# Side-chain swaps in a minibinder against a DUF29 protein

How does a small protein grip a surface that is part exposed backbone, part charge and part grease? This site, on a DUF29 domain-containing protein from an unclassified Endozoicomonas, combines a polar loop with nonpolar helical patches. A binder must replace the water around those polar groups while fitting the carbon-rich surfaces beside them. Every structure and binding effect here is computed, and none is measured.

The target sequence: MKNLYETDYYRWVEQQKEYLTNRQFDQLDIDNLIGEIDDMSSELDTLESRLTTLLLHLLKYEYQIRVLNPVLPEPYNCRDWKGTIDRTRLAINKLIKRRPHLQSEVKSLFDEAYVDGKVLAIKAMNNYVQPHQQLNEHSFPEICPWTFDQIMEEDWLP

The starting binder, 64 residues long: QKIKLTPKQKKLLAKYKRQLAIRRANGNGNLDPEDYGLEDFPPMTVDEQIEAGELEKAVEEAAQ

Modelled complex:
């Protein structure tokens, strides 16, 4: 027999909340509740990874436009990075739509995602420069110069 | 007047023209090895692109 977890997830959630509220602990769906708790940790890792990818590409785009394009004989239009930014924004929006409480976790994940995104952007851009031109931790701001709302704004670029 | 390029300059200019043709065929976007599987297509550095562009301009100006 299928239980409510498989047939009507939202009603299952409200049912488990009622059991906890009324201290009906013997009625709890322990196995599925444990699975949901495990899934929450995985979804936080996914959100952080997608924020890292978004910030990484925004940093590469900003550096390309500000520093590299002005000195290149044929500047890049960054079309492919813009595509990655768009797809990553969509993926973040879909994740938060599916799990709305993840929105409140953005604050705790954002600074770490920026630190990691910066490390990756430095490594990526260093493929294109000579040793005396190597980027380092001072090539980008120590603190993310953008807010979550800015980076998630459709078509926004730095 | 004719512009005489060293063998090293000829190779650099040829590499630049080849990579520029590939860029233009792909919409002049950034070539990101992780995204496009271009591990066997090493990018030219910024300095190499600047030098090659100056050589190309000099050759074109001399041909006029």
């Amino acid at each position: 027999m299928k239980n409510l977890y498989e047939t009507d997830y939202y009603r299952w959630v409200e049912q488990q909340k009622e059991y906890l509220t009324n201290r009906q602990f013997d009625q709890l769906d322990i196995d599925n509740l444990i699975g949901e708790i495990d899934d929450m940790s995985s979804e936080l890792d996914t959100l952080e990874s997608r924020l890292t990818t978004l910030l990484l590409h925004l940093l590469k785009y900003e550096y390309q436009i500000r520093v590299l394009n002005p000195v290149l004989p044929e500047p890049y239009n960054c079309r492919d990075w813009k595509g990655t930014i768009d797809r990553t924004r969509l993926a973040i929006n879909k994740l938060i739509k599916r799990r709305p409480h993840l929105q409140s976790e953005v604050k705790s994940l954002f600074d770490e995602a920026y630190v990691d995104g910066k490390v990756l952007a430095i490594k990526a851009m260093n493929n294109y420069v000579q040793p005396h031109q190597q980027l380092n931790e001072h090539s980008f701001p120590e603190i993310c110069p953008w807010t979550f709302d800015q980076i998630m704004e459709e078509d926004w670029l730095p | 007047q004719k512009i005489k390029l060293t063998p090293k300059q000829k190779k650099l200019l040829a590499k630049y023209k080849r990579q520029l043709a590939i860029r233009r065929a792909n919409g002049n976007g950034n070539l990101d090895p992780e995204d496009y599987g271009l591990e066997d297509f090493p990018p030219m550095t910024v300095d190499e692109q600047i030098e090659a562009g100056e050589l190309e301009k000099a050759v074109e100006e001399a041909a006029q």

A script picks the swaps, all in the binder. Each variant is built on and compared with the incumbent, the best design so far.

1. N30Y, D32Q and D47I replace polar residues. N30 rests against the target's Y76 and W81, D32 pairs with its K60 and hydrogen-bonds to W81, and D47 meets its Q130 and Q133. Computed binding goes down. The variant has no reliable docked position, possibly because glutamine cannot keep the salt bridge and isoleucine has no polar group for Q133.

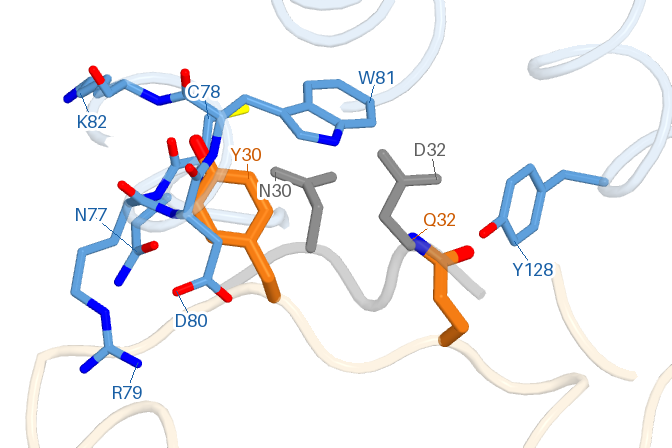
N30Y and D32Q overlaid on the earlier pose near target D80, W81 and Y128, with old side chains gray, new ones orange and target residues blue. Here and below, any dashes link polar atoms that lie close in one sampled model; the text follows the consensus of the predictions, so the two can differ.

2. Y16I, N30W and D32W come next. Y16 only grazes target P73 and E74, while N30 and D32 both contact target W81. The set is predicted to be harmful. Its placement is uncertain, and two tryptophans may be too bulky for this loop.

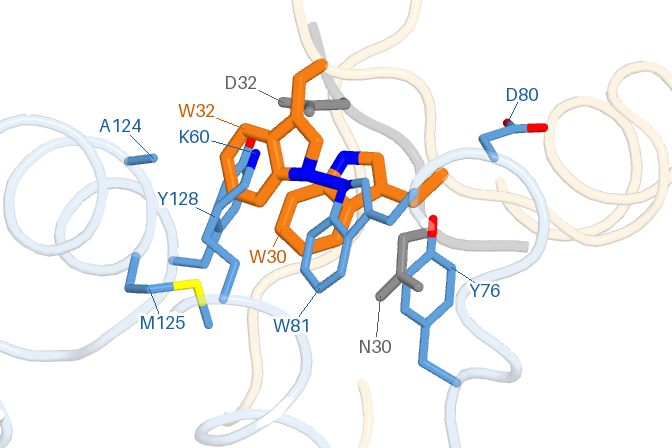
D32W and N30W near target K60, Y76 and W81.

3. R24K, N30I and Q49Y alter a salt bridge to target E74, the contact with Y76 and W81, and a contact with target L72 and P73. This variant is inferior by the score. With no dependable model, the cause is unclear, although lysine keeps the charge while losing arginine's broad hydrogen-bonding tip.

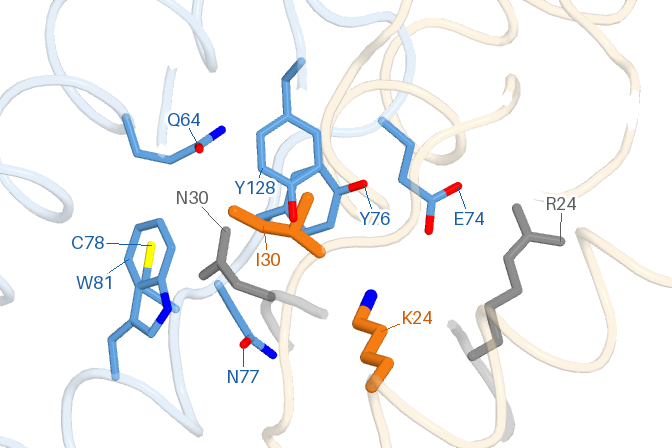
N30I and R24K overlaid on the earlier pose near target E74, Y76 and W81.

4. G29N and N30D change neighbors in the binder's loop. G29 skims target Y76, N77, R79 and D80, and N30 lies against Y76 and W81. The pair is computed to be unfavorable. No trustworthy contacts emerge to explain why.

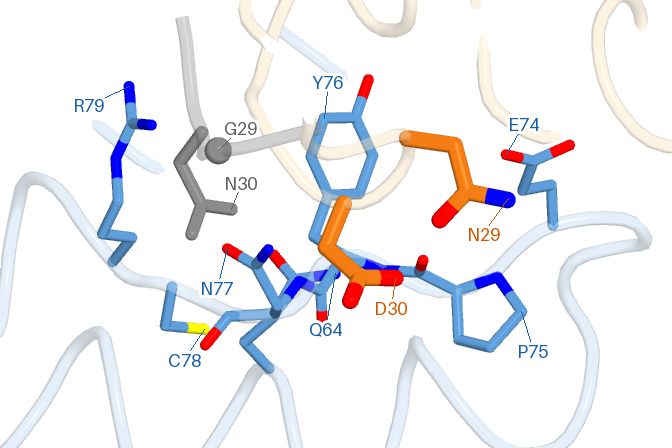
N30D and G29N overlaid on the earlier pose near target Y76, N77 and R79.

5. R24K joins N28I and Y36F. R24 pairs with target E74, N28 hydrogen-bonds to the target backbone at P75 and N77, and Y36 bonds to target D80. The swaps are expected to reduce affinity. The complex is poorly defined, perhaps because isoleucine and phenylalanine lack the old hydrogen-bonding groups.

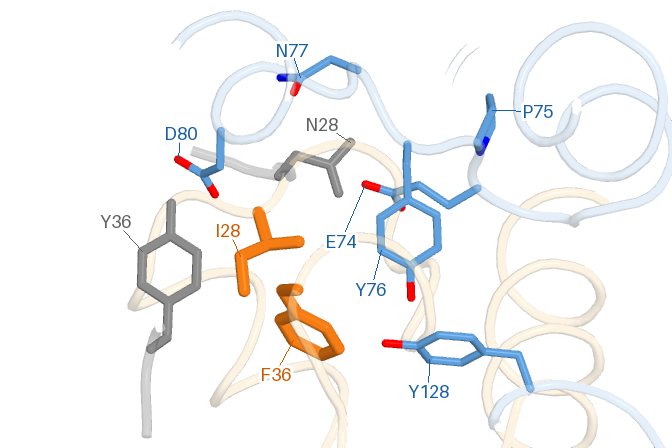
N28I and Y36F overlaid on the earlier pose near target P75, N77 and D80.

6. G29D and N30D put acids where glycine brushes the target loop and asparagine touches Y76 and W81. Predicted binding falls. Docking is uncertain, and adjacent negative charges might be costly so near target D80.

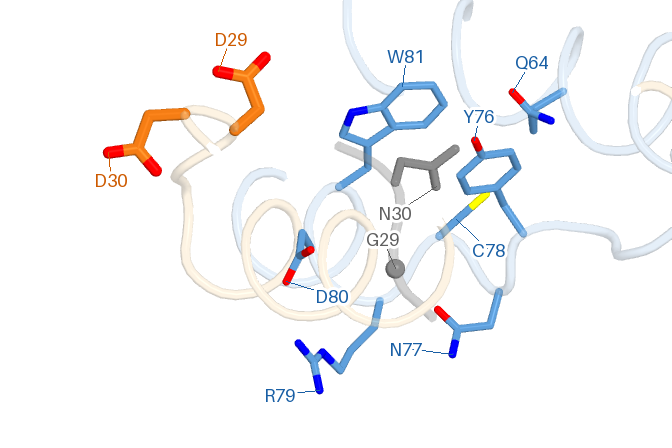
N30D and G29D overlaid on the earlier pose near target R79, D80 and W81.

7. N28D, L31S and P43E affect N28's bonds to the target loop, L31's backbone bond to target Y128, and P43's contact with that tyrosine. The result is inferior by the score. No arrangement is convincing, but aspartate cannot donate a side-chain hydrogen bond as asparagine does, which could matter beside the P75 carbonyl.

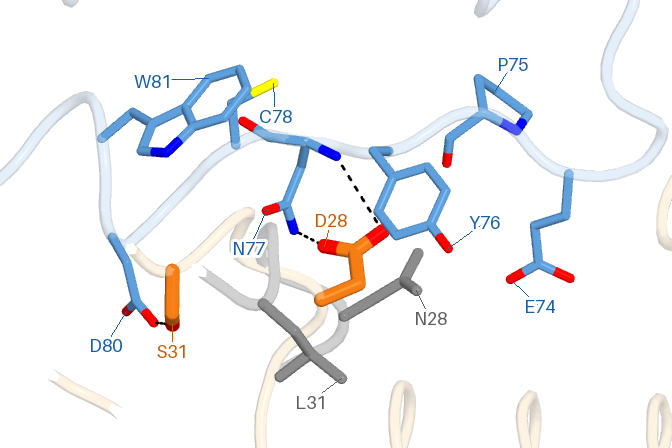
N28D and L31S near target P75, N77 and W81.

8. L20D, V46K and Q49Y replace residues that touch target E74, the L68/L72 patch, and L72 and P73, respectively. Together they are predicted to be harmful. The binder finds no clear seat, plausibly because an acid now faces an acid and a charge faces leucines.

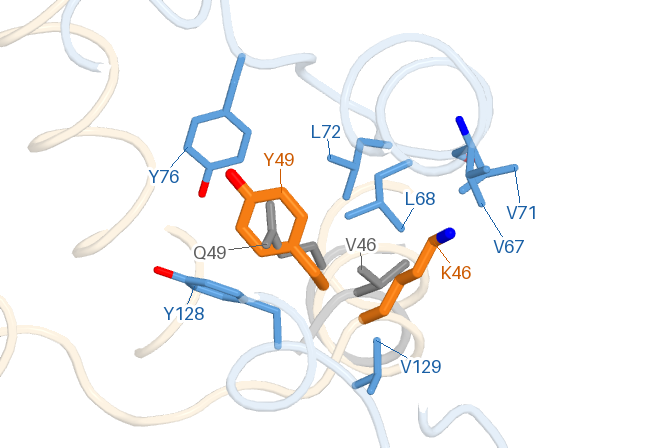
V46K and Q49Y overlaid on the earlier pose near target L68, V71 and L72.

9. L20Q, V46I and D47A change the contacts with target E74, with L68 and L72, and with Q130 and Q133. Computed binding declines. The model is too uncertain to assign blame, though alanine cannot preserve the hydrogen bond to Q133.

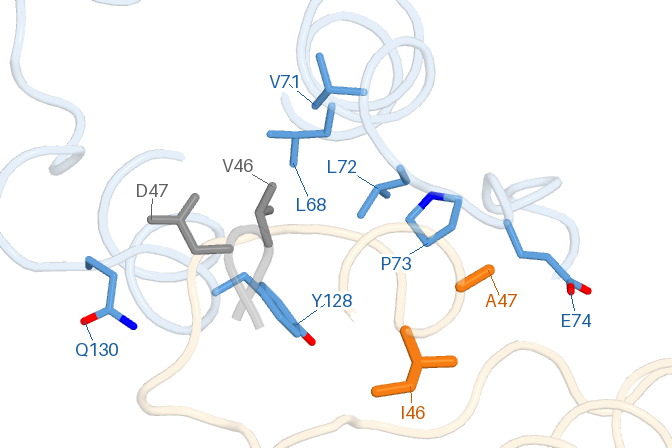
V46I and D47A overlaid on the earlier pose near target L68, L72 and Q130.

10. N26Q, P43S and V46E arrive together. N26 bonds through its backbone to target R79, P43 leans on target Y128, and V46 covers the leucine patch. The combination is computed to be unfavorable. Its geometry is unresolved, and burying glutamate against leucines is one possible cost.

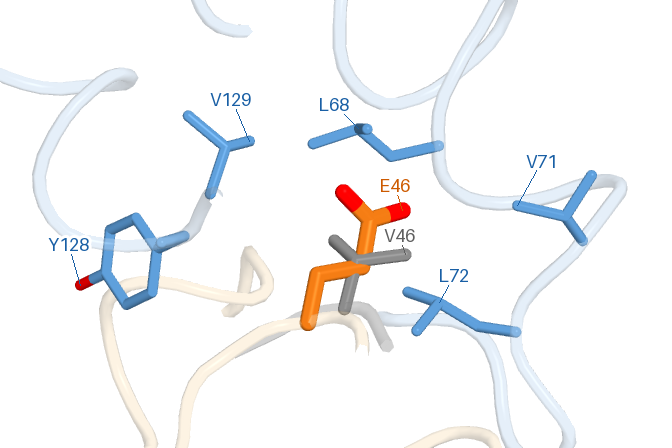
V46E overlaid on the earlier pose near target L68, V71 and L72.

11. N26H, G29N and P33F replace the residue whose backbone bonds to target R79, the glycine skimming the target loop, and a proline at the edge of target Y128. Computed binding goes up, and this becomes the incumbent. H26 keeps the backbone bond and F33 still only brushes Y128. N29 now nestles against target D80, hydrogen-bonding to its side chain and backbone. An amide suits such polar partners, making N29 a likely contributor, although it also appears in variant 4 and is never tested alone.

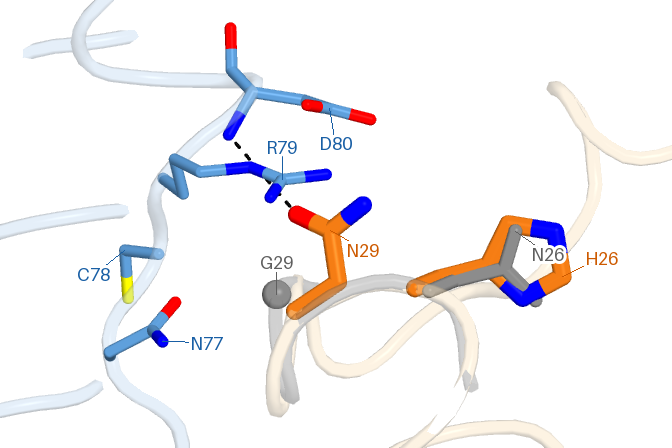
G29N and N26H near target N77, R79 and D80.

12. Q19M and N30D follow. Q19 has no lasting target contact, while N30 now touches target D80 and W81 and bonds to the W81 backbone. The pair is expected to enhance affinity greatly, and both swaps carry forward. M19 merely grazes target Y76. D30 fits against target C78, D80 and W81, bonding to the backbone of R79, D80 and W81 and to the W81 side chain. Binder N28 also adds contact with Y76 and N77. A carboxylate cradled by backbone NH groups may outweigh repulsion from D80. Yet N30D loses in variants 4 and 6, so any benefit seems to depend on the surrounding sequence.

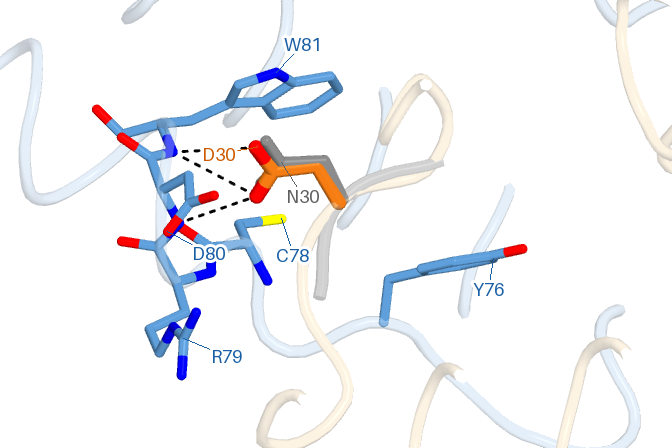
N30D near target C78, R79, D80 and W81.

13. R24N, P42V and V46Y change the E74 salt bridge, a contact with target Y128, and the valine on target L68 and L72. Computed binding drops sharply. No credible complex results. Asparagine cannot form the salt bridge, and tyrosine may overfill the valine's space.

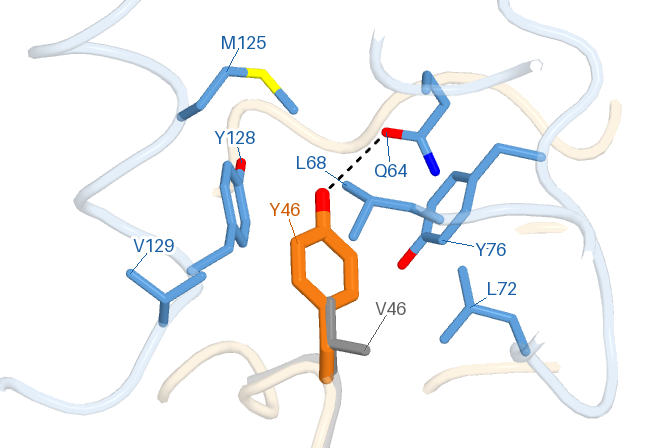
V46Y near target L68, L72 and Y128.

14. P43I, L55I and E56L involve a proline now only lightly touching target Y128 and two helix residues without steady target contacts. The variant is superior by the score and takes over as incumbent. I43 lies against Y128 and binder E34 gains a hydrogen bond to it, while D30 loses its bond to the W81 side chain. Better nonpolar cover for the tyrosine ring is a plausible reason. I55 and L56 stay off the interface, but indirect effects remain possible.

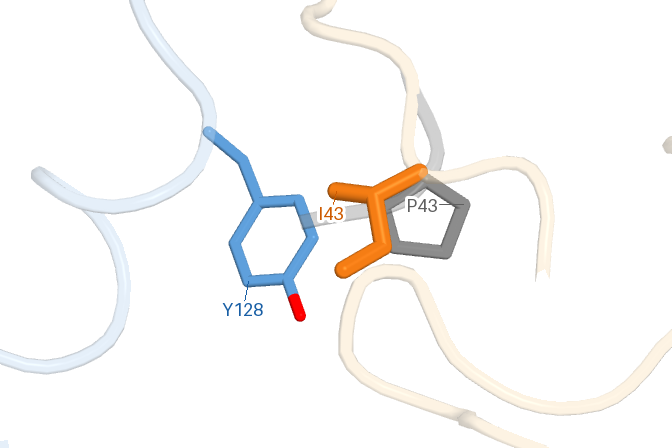
P43I beside target Y128.

15. H26N, V46A and D47E alter the residue bonded to target R79, the valine on the leucine patch, and an aspartate touching target Q130 and bonding to H132 and Q133. They are predicted to be very harmful. The backbone bonds at positions 26 and 46 survive, but A46 loses contact with L68 and L72. E47 keeps the H132 bond and loses the one to Q133, and binder N28 loosens from Y76 and N77. Alanine is probably too short for the patch, and glutamate may be too long for both bonds.

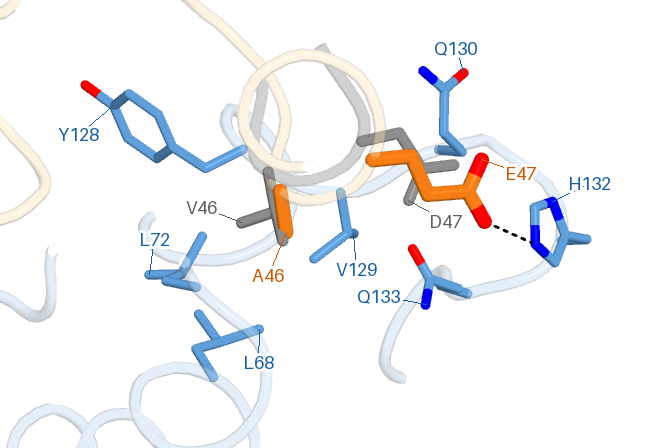
V46A and D47E near target L68, L72, H132 and Q133.

16. L20K and D47Q replace the leucine against target E74 and the aspartate bonded to H132 and Q133. A large reduction in affinity is expected. K20 gains a salt bridge with E74, but Q47 only touches Q130, with both hydrogen bonds gone, and binder N28 loses its bond to the N77 backbone. An exposed ion pair competes with water and may not repay those losses.

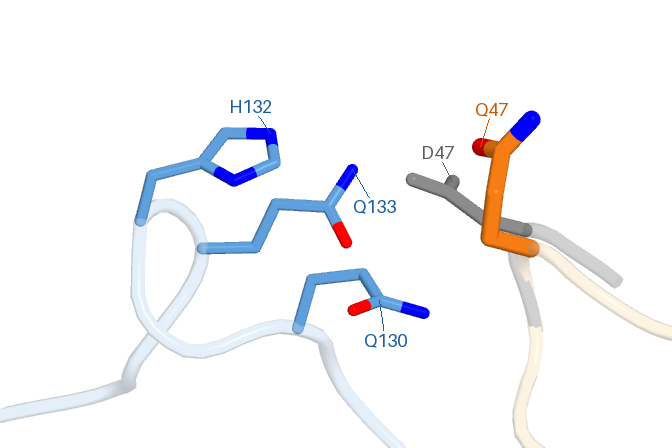
D47Q near target Q130, H132 and Q133.

17. Y16E, L20A and E34D change a faint contact with target P73 and E74, the leucine against E74, and the hydrogen bond to target Y128. The set is computed to be strongly unfavorable. The binder's position is doubtful, but E16 could repel E74, and the shorter A20 and D34 might fall short of their partners.

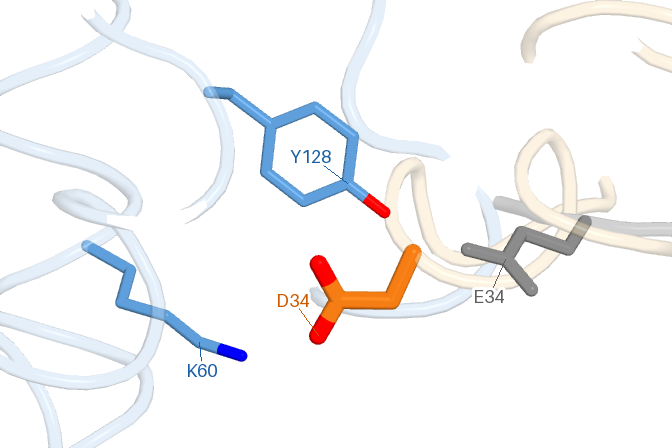
E34D overlaid on the earlier pose near target K60 and Y128.

The best design overall is variant 14, which carries Q19M, N26H, G29N, N30D, P33F, P43I, L55I and E56L. It is far superior to the start by the score, and its interface is predicted with confidence.

Its sequence: QKIKLTPKQKKLLAKYKRMLAIRRAHGNNDLDFEDYGLEDFPIMTVDEQIEAGEILKAVEEAAQ

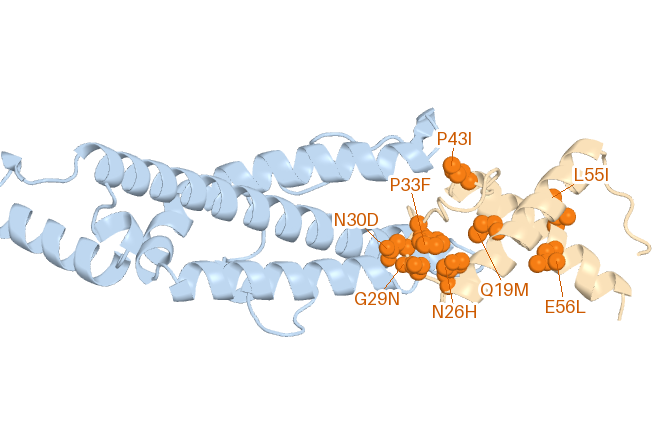
The final complex, with the target pale blue, the binder pale orange and side chains that differ from the start as orange spheres.

What does this target want? Along its loop from E74 to W81, the predictions favor precise hydrogen bonding. Binder R23 and N28 engage the backbone, R24 pairs with E74 beside L20, and compact polar N29 and D30 fit around D80 in the presence of the other retained swaps. Binder D32 supplies an acid for target K60.

Around target Y128, the predictions favor nonpolar cover from binder L31 and I43, plus a hydrogen bond from E34. On the binder's second helix, they favor valine at 46 for target L68 and L72, with I50 against V71, and a short acid at 47 for H132 and Q133.

They disfavor designs with bulky nonpolar groups at binder position 30, no acid at 32, or replacements for L20, R24, N28, V46 or D47. Since every variant combines swaps, these preferences remain inferences about individual positions.